# Problems in Binding the Toxin RelE

The target is the addiction module toxin RelE, from Gammaproteobacteria.

Target sequence: MQALVPIGTFEAKARKLLGADGFDNMLDHLARAPKSGRIIKGTGGLRKVRIARPGQGKSGGTRVIYYYHNEDKPILLLLIYAKADRENLTDAQRAQLKKHVDAIIDEFG

Starting design, an antibody Fv, with each chain numbered sequentially from its first residue: VH: EVKLDETGGGLVQPGRPMKLSCVASGFDWEATFFNWVRQSPEKGLEWVAQIFKILDEVETYYSDSVKGRFTISRDDSKSSVYLQMNNLRVEDMGIYYCTGKYPKYEYWGQGTSVTVSS VL: DVVMTQTPLSLPVSLGDQASISCRSSQSVVGFFGTTALRWYLQKPGQSPKVLIYKASNRASGVPDRFSGSGSGTDFTLKISRVEAEDLGVYFCSQGLNGRTTFGGGTKLEIK

Modelled complex:
Amino acid sequence: MQALVPIGTFEAKARKLLGADGFDNMLDHLARAPKSGRIIKGTGGLRKVRIARPGQGKSGGTRVIYYYHNEDKPILLLLIYAKADRENLTDAQRAQLKKHVDAIIDEFG
Amino acid sequence: EVKLDETGGGLVQPGRPMKLSCVASGFDWEATFFNWVRQSPEKGLEWVAQIFKILDEVETYYSDSVKGRFTISRDDSKSSVYLQMNNLRVEDMGIYYCTGKYPKYEYWGQGTSVTVSS
Amino acid sequence: DVVMTQTPLSLPVSLGDQASISCRSSQSVVGFFGTTALRWYLQKPGQSPKVLIYKASNRASGVPDRFSGSGSGTDFTLKISRVEAEDLGVYFCSQGLNGRTTFGGGTKLEIK
């Protein structure tokens, strides 16, 4: 099974937003369907997937940004946020995110 | 030119706080991993804390020996990294270095000395 | 935590000699993406450490080619092909797997 590696405070934020059961369900979903998230242009292969929160409407959903390289490497779990807390990433933010993730892969790697 | 300049060390009594500062220049500030590493004769080199970013989210890591007592932080407008050290112990004594890591490089400051003595 | 063990603790040499310093880790320091998270440093008297080798075998910028690193898994070696006076000091290895750095105890390179 492919390992999932939370980076930084991802796990704490994810548990807060999703609850313990929701967090486990998110991990299971990504382990089974790692390519289900949409590729974010200009980030070198980062993906974004929508994860619903129990009892929340569409505006209460979350987004998970993660890195999937292939079946032989771990999935890096990078960011989770409520949809209401962030607008779509700009070109500059995508370039910045790519740079940060390249550094994380090199440092953790 | 890459430069790291630590300040704030000195003599402090056990149980008291101290704050260290590190001014960084010549780095890719946004993508650099900044660390504090300390050195003592008894324990050698010990990593203390790390700070980095994912987009606009600030992330921090701590060694078990300082977790709950020390706080690493950054001020992007001043290109500065800080280490707030609370409840200092004699075993925290040593030279504290600020380091900057980015792919293919790692730079160390000159260090600032922390003496914990009653 | 990953324990880094260096040998020898002290290495007396004559100028021009070859020197060899060993670093052993308590577990593999190869990350999930195949990167060997091992670095070598030199600390000269009164100075902070400076990186010599990163990723086990890559020389940092400005490091002379008489320095070379090798090894894999848990056993690593730093070699100096012809020791010069400027090479004297304490050598450290470190591992940085998953962002949690640990250091070896140091090897003092000194003149006989």

Every structure and every verdict below is computed, resting on a score for a modelled interface; none is a laboratory measurement.

## VH F33I

Q: VH F33, in CDR-H1, packs against the target's A103, I104, E107 and F108. The change replaces this aromatic ring with a smaller, branched aliphatic side chain. Tag the F33I design: better, worse or tie?

A: Better, by prediction. I33 still packs on the target's A103, I104 and E107, giving up only F108, and VH Q50 now hydrogen-bonds to the target's E107. A likely reason is that a smaller nonpolar side chain suits this site well enough without the ring's bulk. I33 is carried forward into the working design.

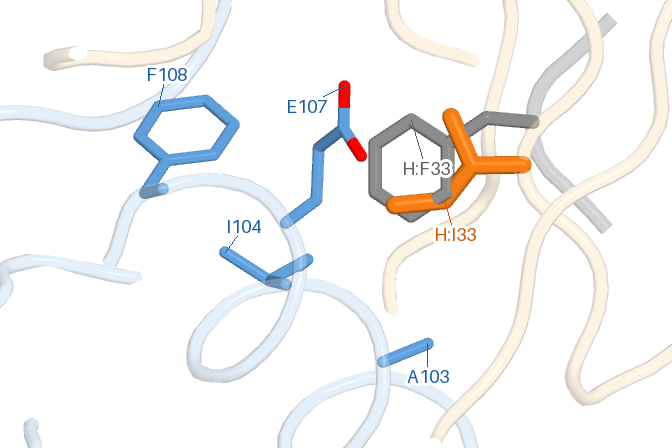
VH F33I, with the old side chain in gray, the new one in orange and the target's A103, I104, E107 and F108 in blue. These views use one predicted model apiece and draw its polar contacts as dashes; the text goes by what most predictions agree on, which may be fewer bonds.

## VH D28Y, I54R and E57K

Q: Three VH changes arrive together. D28, in CDR-H1, forms a salt bridge with the target's K99. In CDR-H2, I54 packs on the target's I7, L78, L79 and I104, while E57 forms salt bridges with K13 and R86 and packs on L79. Is this design worth synthesizing if the goal is tighter binding?

A: No, it is predicted to bind far worse. The model finds no trustworthy placement for the variant, so there are no new contacts to read. Charge offers a plausible reason: R54 would bring a positive charge to a nonpolar patch, and K57 would face the target's K13 and R86. The three changes cannot be separated, and the working design stands.

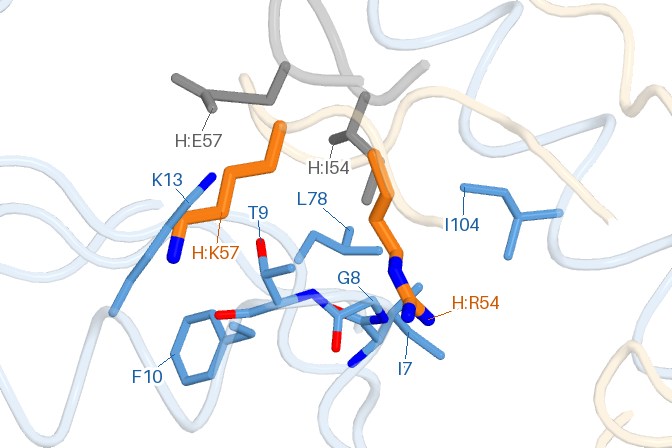
VH I54R and E57K, laid onto the earlier design's pose, near the target's I7, G8, T9, F10, K13, L78 and I104.

## VH L55Q

Q: VH L55, in CDR-H2, packs on the target's L79, Q93 and L97, and its backbone hydrogen-bonds to H100. Q is similar in length but polar. If L55Q were made, would binding to the target suffer?

A: Yes, and the predicted loss is large. The modelled complex no longer holds a reliable pose. This is a single change, so the loss belongs to it: probably the polar amide is a poor replacement for a nonpolar side chain beside L79 and L97. The working design keeps L55.

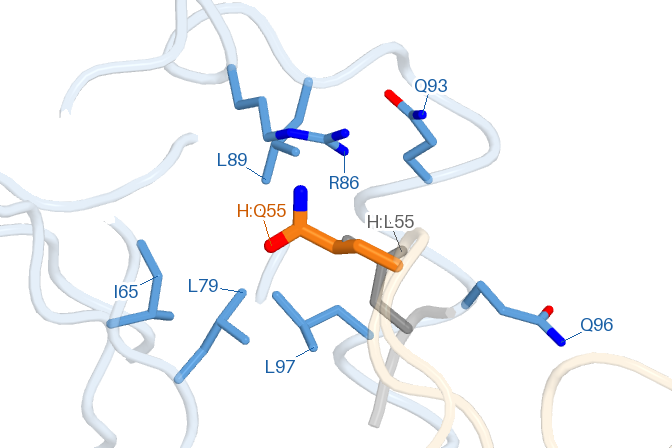
VH L55Q, with the target's I65, L79, R86, L89, Q93, Q96 and L97.

## VH A31P

Q: VH A31, in CDR-H1, packs on the target's K99. The change puts a proline there. A colleague thinks this design binds more poorly than the working design. Is that so?

A: No, it is predicted to bind better. P31 packs on the same K99, and VH Y102 now packs on K99 and A103. On the other side of the ledger, VH E30 loses its backbone hydrogen bond to H100 and VL R39 its salt bridge with E107. Proline's larger nonpolar surface may help, though the contacts alone do not settle it. P31 joins the working design.

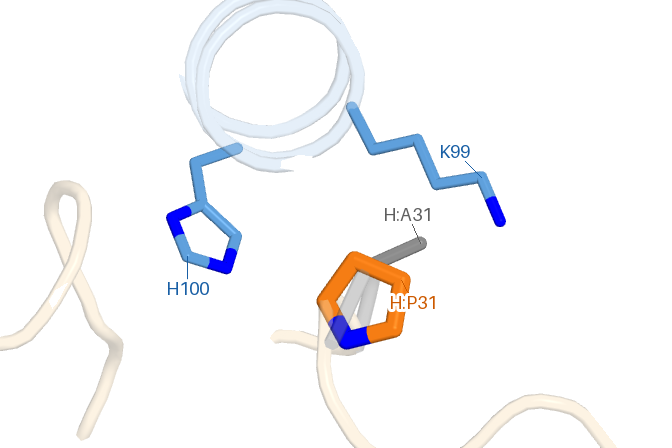
VH A31P beside the target's K99 and H100.

## VH L55N

Q: Back to VH L55, which in the working design packs on the target's Q93 and L97 and keeps its backbone hydrogen bond to H100. N is both shorter and polar. Better, worse or tie?

A: Worse, by a wide predicted margin. Once again no dependable pose emerges. The likely reason matches that for L55Q: a polar amide does not replace leucine's nonpolar contact. L55 stays.

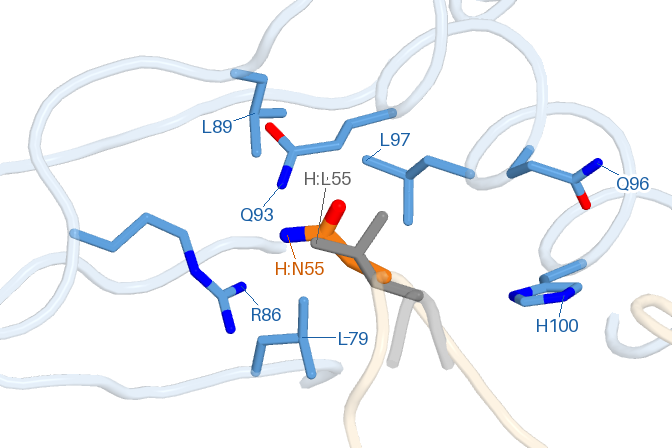
VH L55N, with the target's L79, R86, L89, Q93, Q96, L97 and H100.

## VH L55F

Q: Now the same L55, with the same contacts to Q93, L97 and H100, is exchanged for a side chain that is nonpolar but bulkier and aromatic. Is the L55F design worth synthesizing for tighter binding?

A: Probably not; it is predicted to bind worse, though the pose survives. F55 packs on more of the target, touching R86, L89, Q93, Q96 and L97, and the backbone hydrogen bond to H100 remains. More contacts do not bring a better prediction here. Perhaps the ring is simply too large for a site that suits leucine. The working design is unchanged.

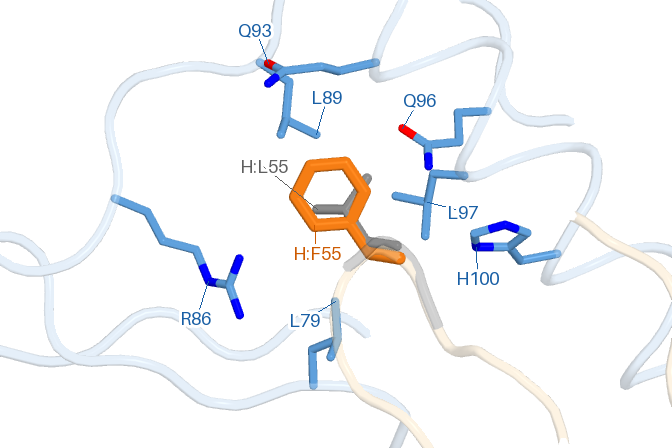
VH L55F, with the target's L79, R86, L89, Q93, Q96, L97 and H100.

## VL K55E

Q: VL K55, in CDR-L2, forms a salt bridge with the target's D106. The change reverses its charge. Would predicted binding suffer?

A: No, it holds about steady. E55 now places a negative charge near the negative D106, which ought to be unfavorable. The flat result suggests that this salt bridge contributes little to the prediction, perhaps because it lies where charges are well exposed to water. The working design keeps K55.

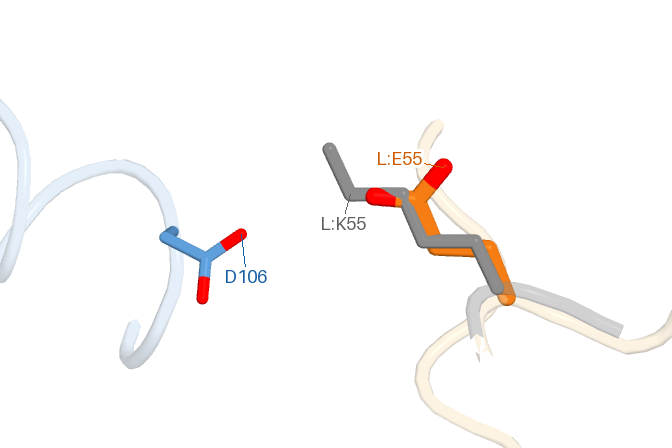
VL K55E beside the target's D106.

## VH P31L and E57W, with VL F32W

Q: VH P31 packs on the target's K99; VH E57 forms salt bridges with K13 and R86 and packs on L79; VL F32, in CDR-L1, packs on V5 and P74. All three become large nonpolar or aromatic residues. The colleague expects poorer binding than the working design. Is that right?

A: Yes, the colleague is right, and the predicted drop is large. L31 packs on K99 and H100, W57 on K13, L79, Y81 and R86, and W32 on P74. Meanwhile VH D28 loses its salt bridge with K99, and VH I33 its packing on A103. The added bulk may disturb neighboring contacts, but no single change can be blamed. None is kept.

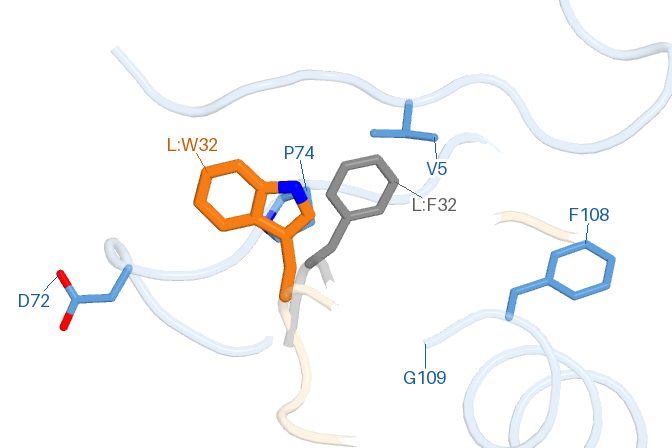
VL F32W, with the target's V5, D72, P74, F108 and G109.

## VH I33Y and E59S, with VL G96K

Q: VH I33 packs on the target's A103 and E107. VH E59, in CDR-H2, packs on G8 and T9, hydrogen-bonds to T9 and forms a salt bridge with K13. VL G96, in CDR-L3, only grazes E107. Better, worse or tie?

A: Worse, by prediction. Y33 packs on A103, I104 and E107, and K96 gains a salt bridge with E107. S59, however, keeps only its packing on G8 and a hydrogen bond to T9's backbone. The shorter, uncharged serine plausibly costs more than the lysine returns, but the three are not tested apart. The working design stands.

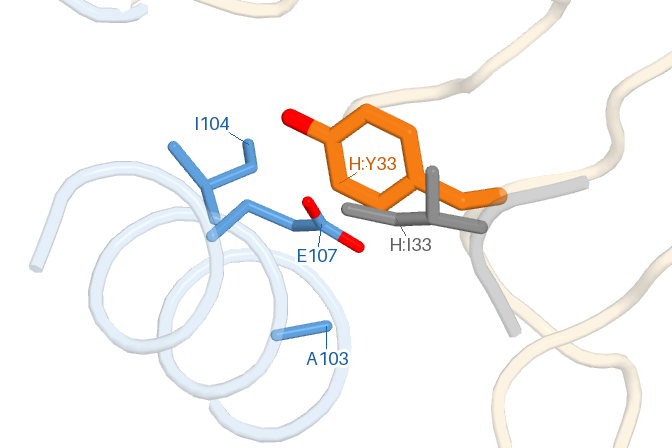
VH I33Y, with the target's A103, I104 and E107.

## VH E57Y

Q: VH E57 forms salt bridges with the target's K13 and R86 and packs on L79. Tyrosine removes the charge and adds an aromatic ring. Is this design worth synthesizing for tighter binding?

A: Probably not; predicted binding looks about the same. Y57 packs on L79 and R86 and hydrogen-bonds to R86. The new packing and hydrogen bond seem to make up for the lost salt bridges. E57 remains in the working design.

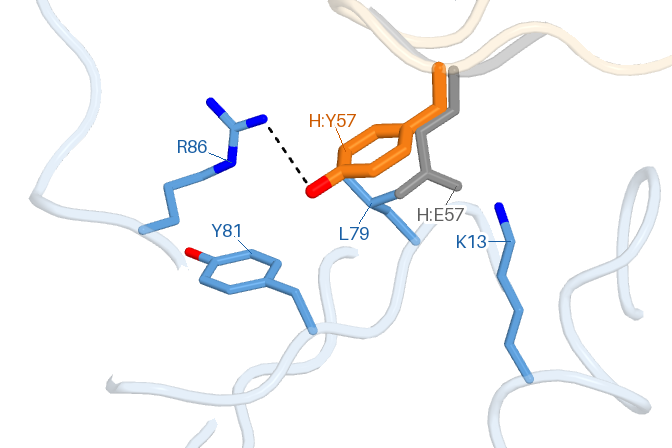
VH E57Y, with the target's K13, L79, Y81 and R86.

## VH I33T, with VL F33Y and N98L

Q: VH I33 packs on the target's A103 and E107. VL F33, in CDR-L1, packs on Y67, H69, K73, L76 and G109. VL N98, in CDR-L3, makes only slight contact with F108. If all three were changed, would binding suffer?

A: Yes, it is predicted to be worse. T33 makes no lasting contact with the target. VL Y33 keeps most of its packing and adds a hydrogen bond to P74's backbone, while L98 packs on I7 and E107. Losing isoleucine's nonpolar contact is a reasonable suspect, though the set leaves this unproven. No change is carried forward.

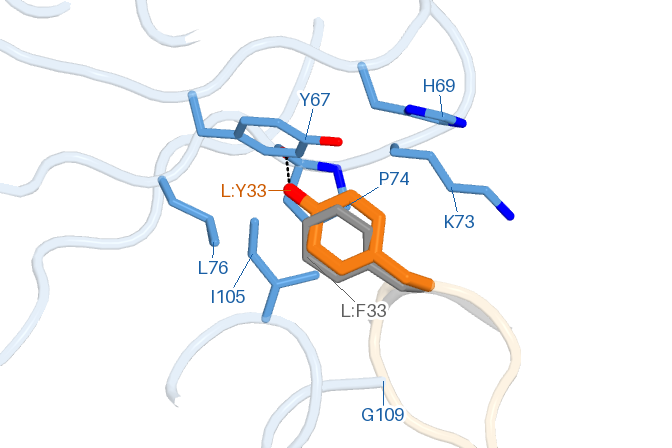
VL F33Y, with the target's Y67, H69, K73, P74, L76, I105 and G109.

## VH E57N, with VL G31R and F32L

Q: VH E57 bridges to the target's K13 and R86 and packs on L79. In CDR-L1, VL G31 scarcely meets G109, and VL F32 packs on V5 and P74. The colleague thinks this triple change binds more poorly than the working design. Is that so?

A: No, it is predicted to bind better. N57 hydrogen-bonds to K13 and still packs on L79. R31 hydrogen-bonds to the backbone of D106 and E107 and packs on E107 and G109. L32 keeps V5 and P74 and adds G109. A positive arginine plausibly suits this acidic stretch, but the credit cannot be divided. All three changes enter the working design.

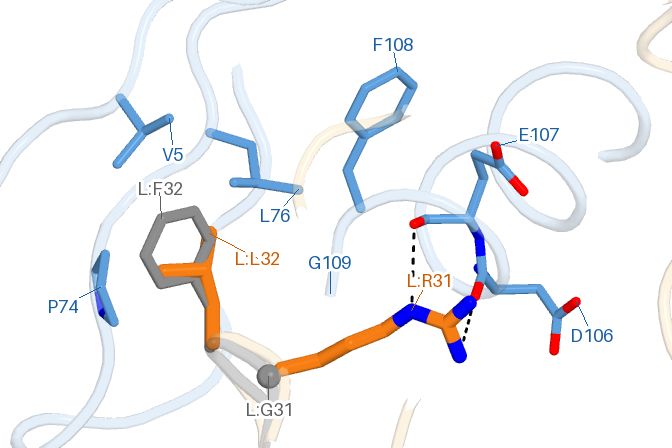
VL F32L and G31R, with the target's V5, P74, L76, D106, E107, F108 and G109.

## VH Q50E and F52Y, with VL R31G

Q: In CDR-H2, VH Q50 hydrogen-bonds to the target's E107, and F52 packs on I7, I104 and F108. VL R31, which hydrogen-bonds to the backbone of D106 and E107, returns to glycine. Better, worse or tie?

A: Tie, as predicted. E50 sits near the like-charged E107, Y52 loses F108 but keeps I7 and I104, and G31 falls back to slight contact. These look like losses, yet VL L32 and F33 now pack on F108, which may compensate. The result does not show what R31 is worth alone. The working design retains Q50, F52 and R31.

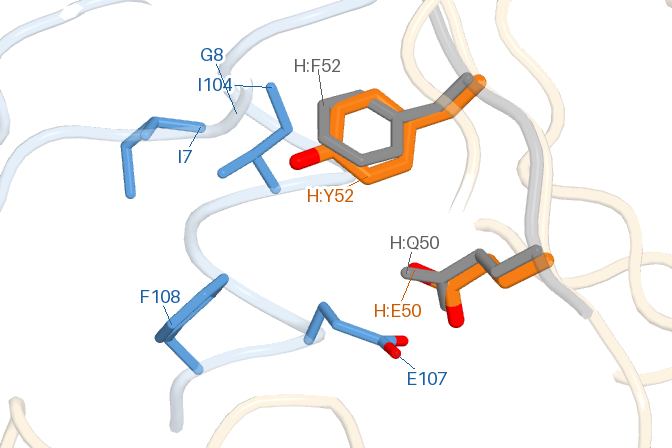
VH F52Y and Q50E, with the target's I7, G8, I104, E107 and F108.

## VH I54H, E59S and Y102V

Q: VH I54 packs on the target's L78, L79 and I104. VH E59 packs on G8 and T9 and hydrogen-bonds to T9. VH Y102, in CDR-H3, hydrogen-bonds to K99's backbone and packs on A103. Is the triple change worth synthesizing for tighter binding?

A: No, it is predicted to bind far worse, and the model cannot place it convincingly. Histidine is more polar than isoleucine and probably fits poorly among L78, L79 and I104. The other two changes also remove polar groups that touch the target, so the blame stays shared. The working design is unchanged.

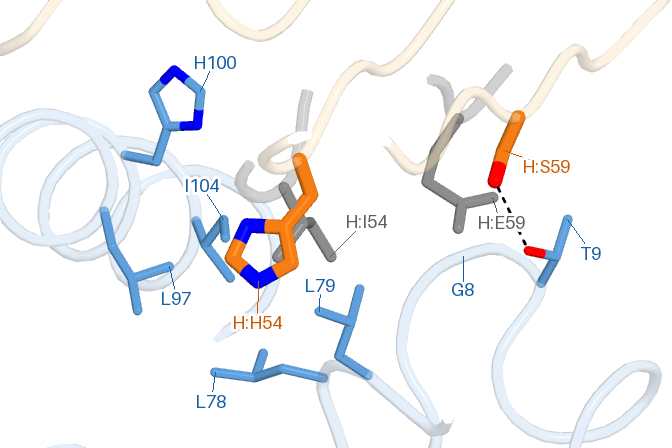
VH I54H and E59S, with the target's G8, T9, L78, L79, L97, H100 and I104.

## VH P31A

Q: VH P31 packs on the target's K99. This change restores the alanine of the starting design. Would binding suffer?

A: Yes, predicted binding is worse. A31 merely grazes K99 and A103, and VH Y102 loses its hydrogen bond to K99's backbone. Alanine's smaller surface is the likely reason. With A31P better and P31A worse, two single changes agree on proline, which stays.

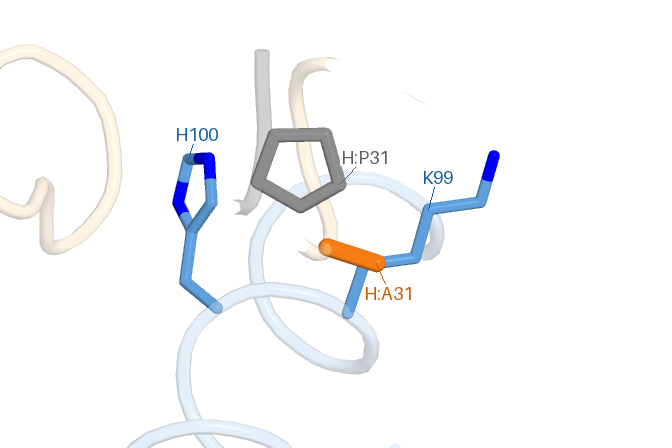
VH P31A beside the target's K99 and H100.

## VH L55K

Q: VH L55 packs on the target's L79, Q93 and L97, with its backbone hydrogen-bonded to H100. Lysine is long, flexible and positively charged. The colleague expects poorer binding than the working design. Is that right?

A: Yes, the colleague is right, and the predicted loss is large. The variant has no pose that can be trusted. A charged group is probably unwelcome where leucine meets L79 and L97. L55 stays.

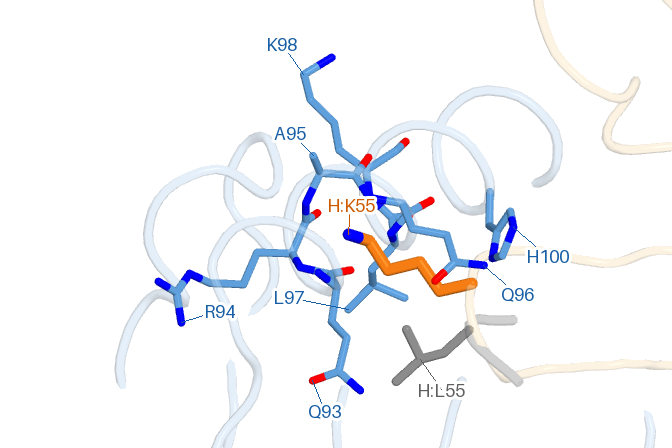
VH L55K, laid onto the earlier design's pose, near the target's Q93, R94, A95, Q96, L97, K98 and H100.

## VH I54V, with VL R31H and G99P

Q: VH I54 packs on the target's L78, L79 and I104. VL R31 hydrogen-bonds to the backbone of D106 and E107. VL G99, in CDR-L3, lies close to E107 and F108 with little real contact. Better, worse or tie?

A: Worse, by prediction. V54 keeps L78 and L79 but loses I104, as might follow from its smaller size. H31 hydrogen-bonds to the backbone of E107 and F108 instead, and P99 makes no stable contact. Which change matters most is unknown. The working design stands.

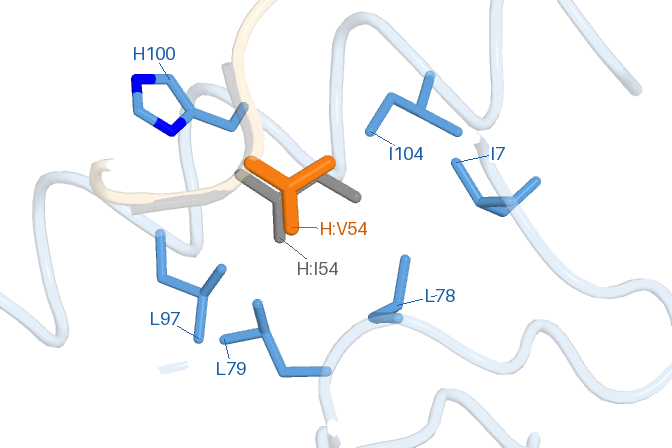
VH I54V, with the target's I7, L78, L79, L97, H100 and I104.

## VH P103I

Q: VH P103, in CDR-H3, packs on the target's D102, A103 and D106. Isoleucine is also nonpolar, but larger. Is this design worth synthesizing for tighter binding?

A: Probably not; predicted binding looks about the same. I103 packs on D102 and D106 but not A103. Elsewhere VL R39 gains a salt bridge with E107 as VH Q50 loses its hydrogen bond there. One nonpolar side chain seems to serve about as well as the other. P103 is kept.

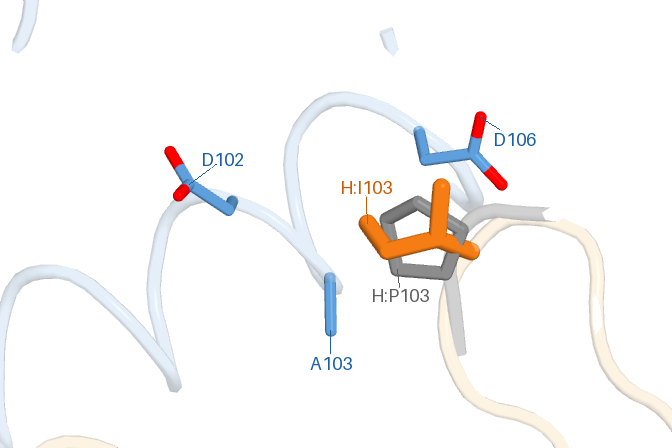
VH P103I, with the target's D102, A103 and D106.

## The best design

The best design overall is the one that gained VH E57N with VL G31R and F32L, on top of VH F33I and A31P. It is predicted to bind far better than the starting design.

Final design: VH: EVKLDETGGGLVQPGRPMKLSCVASGFDWEPTIFNWVRQSPEKGLEWVAQIFKILDNVETYYSDSVKGRFTISRDDSKSSVYLQMNNLRVEDMGIYYCTGKYPKYEYWGQGTSVTVSS VL: DVVMTQTPLSLPVSLGDQASISCRSSQSVVRLFGTTALRWYLQKPGQSPKVLIYKASNRASGVPDRFSGSGSGTDFTLKISRVEAEDLGVYFCSQGLNGRTTFGGGTKLEIK

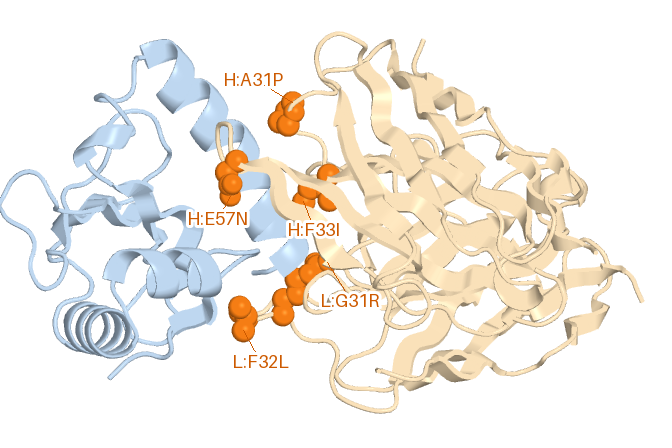
The whole final complex, with the target in pale blue, the binder in pale orange and the side chains that differ from the start as orange spheres.

## What this target wants from a binder

The predictions most clearly favor leucine at VH 55, against the target's L79, Q93 and L97. Q, N and K there are all far worse, and the bulkier F is worse, so the site calls for a nonpolar side chain of moderate size. Next door, VH 54 meets L78, L79 and I104. Isoleucine is the safe choice: R, H and V all appear in losing designs, though always alongside other changes.

In CDR-H1, proline at VH 31 is supported in both directions, against K99. At VH 33, isoleucine beats phenylalanine on its own, while Y and T appear only in losing combinations.

VH 57 is more forgiving. E and Y score about alike, and N belongs to a winning set; K and W come only with large losses, in company. VH E59 is best left alone, since both designs carrying serine there lose.

On VL, R31 and L32 arrive with a gain near the target's acidic D106 and E107, but their separate worth is unresolved. Salt bridges at the edge deserve modest expectations, as reversing VL K55 changes little. Above all, the predictions favor protecting the nonpolar core of CDR-H2 from polar, charged or oversized side chains before adding contacts elsewhere.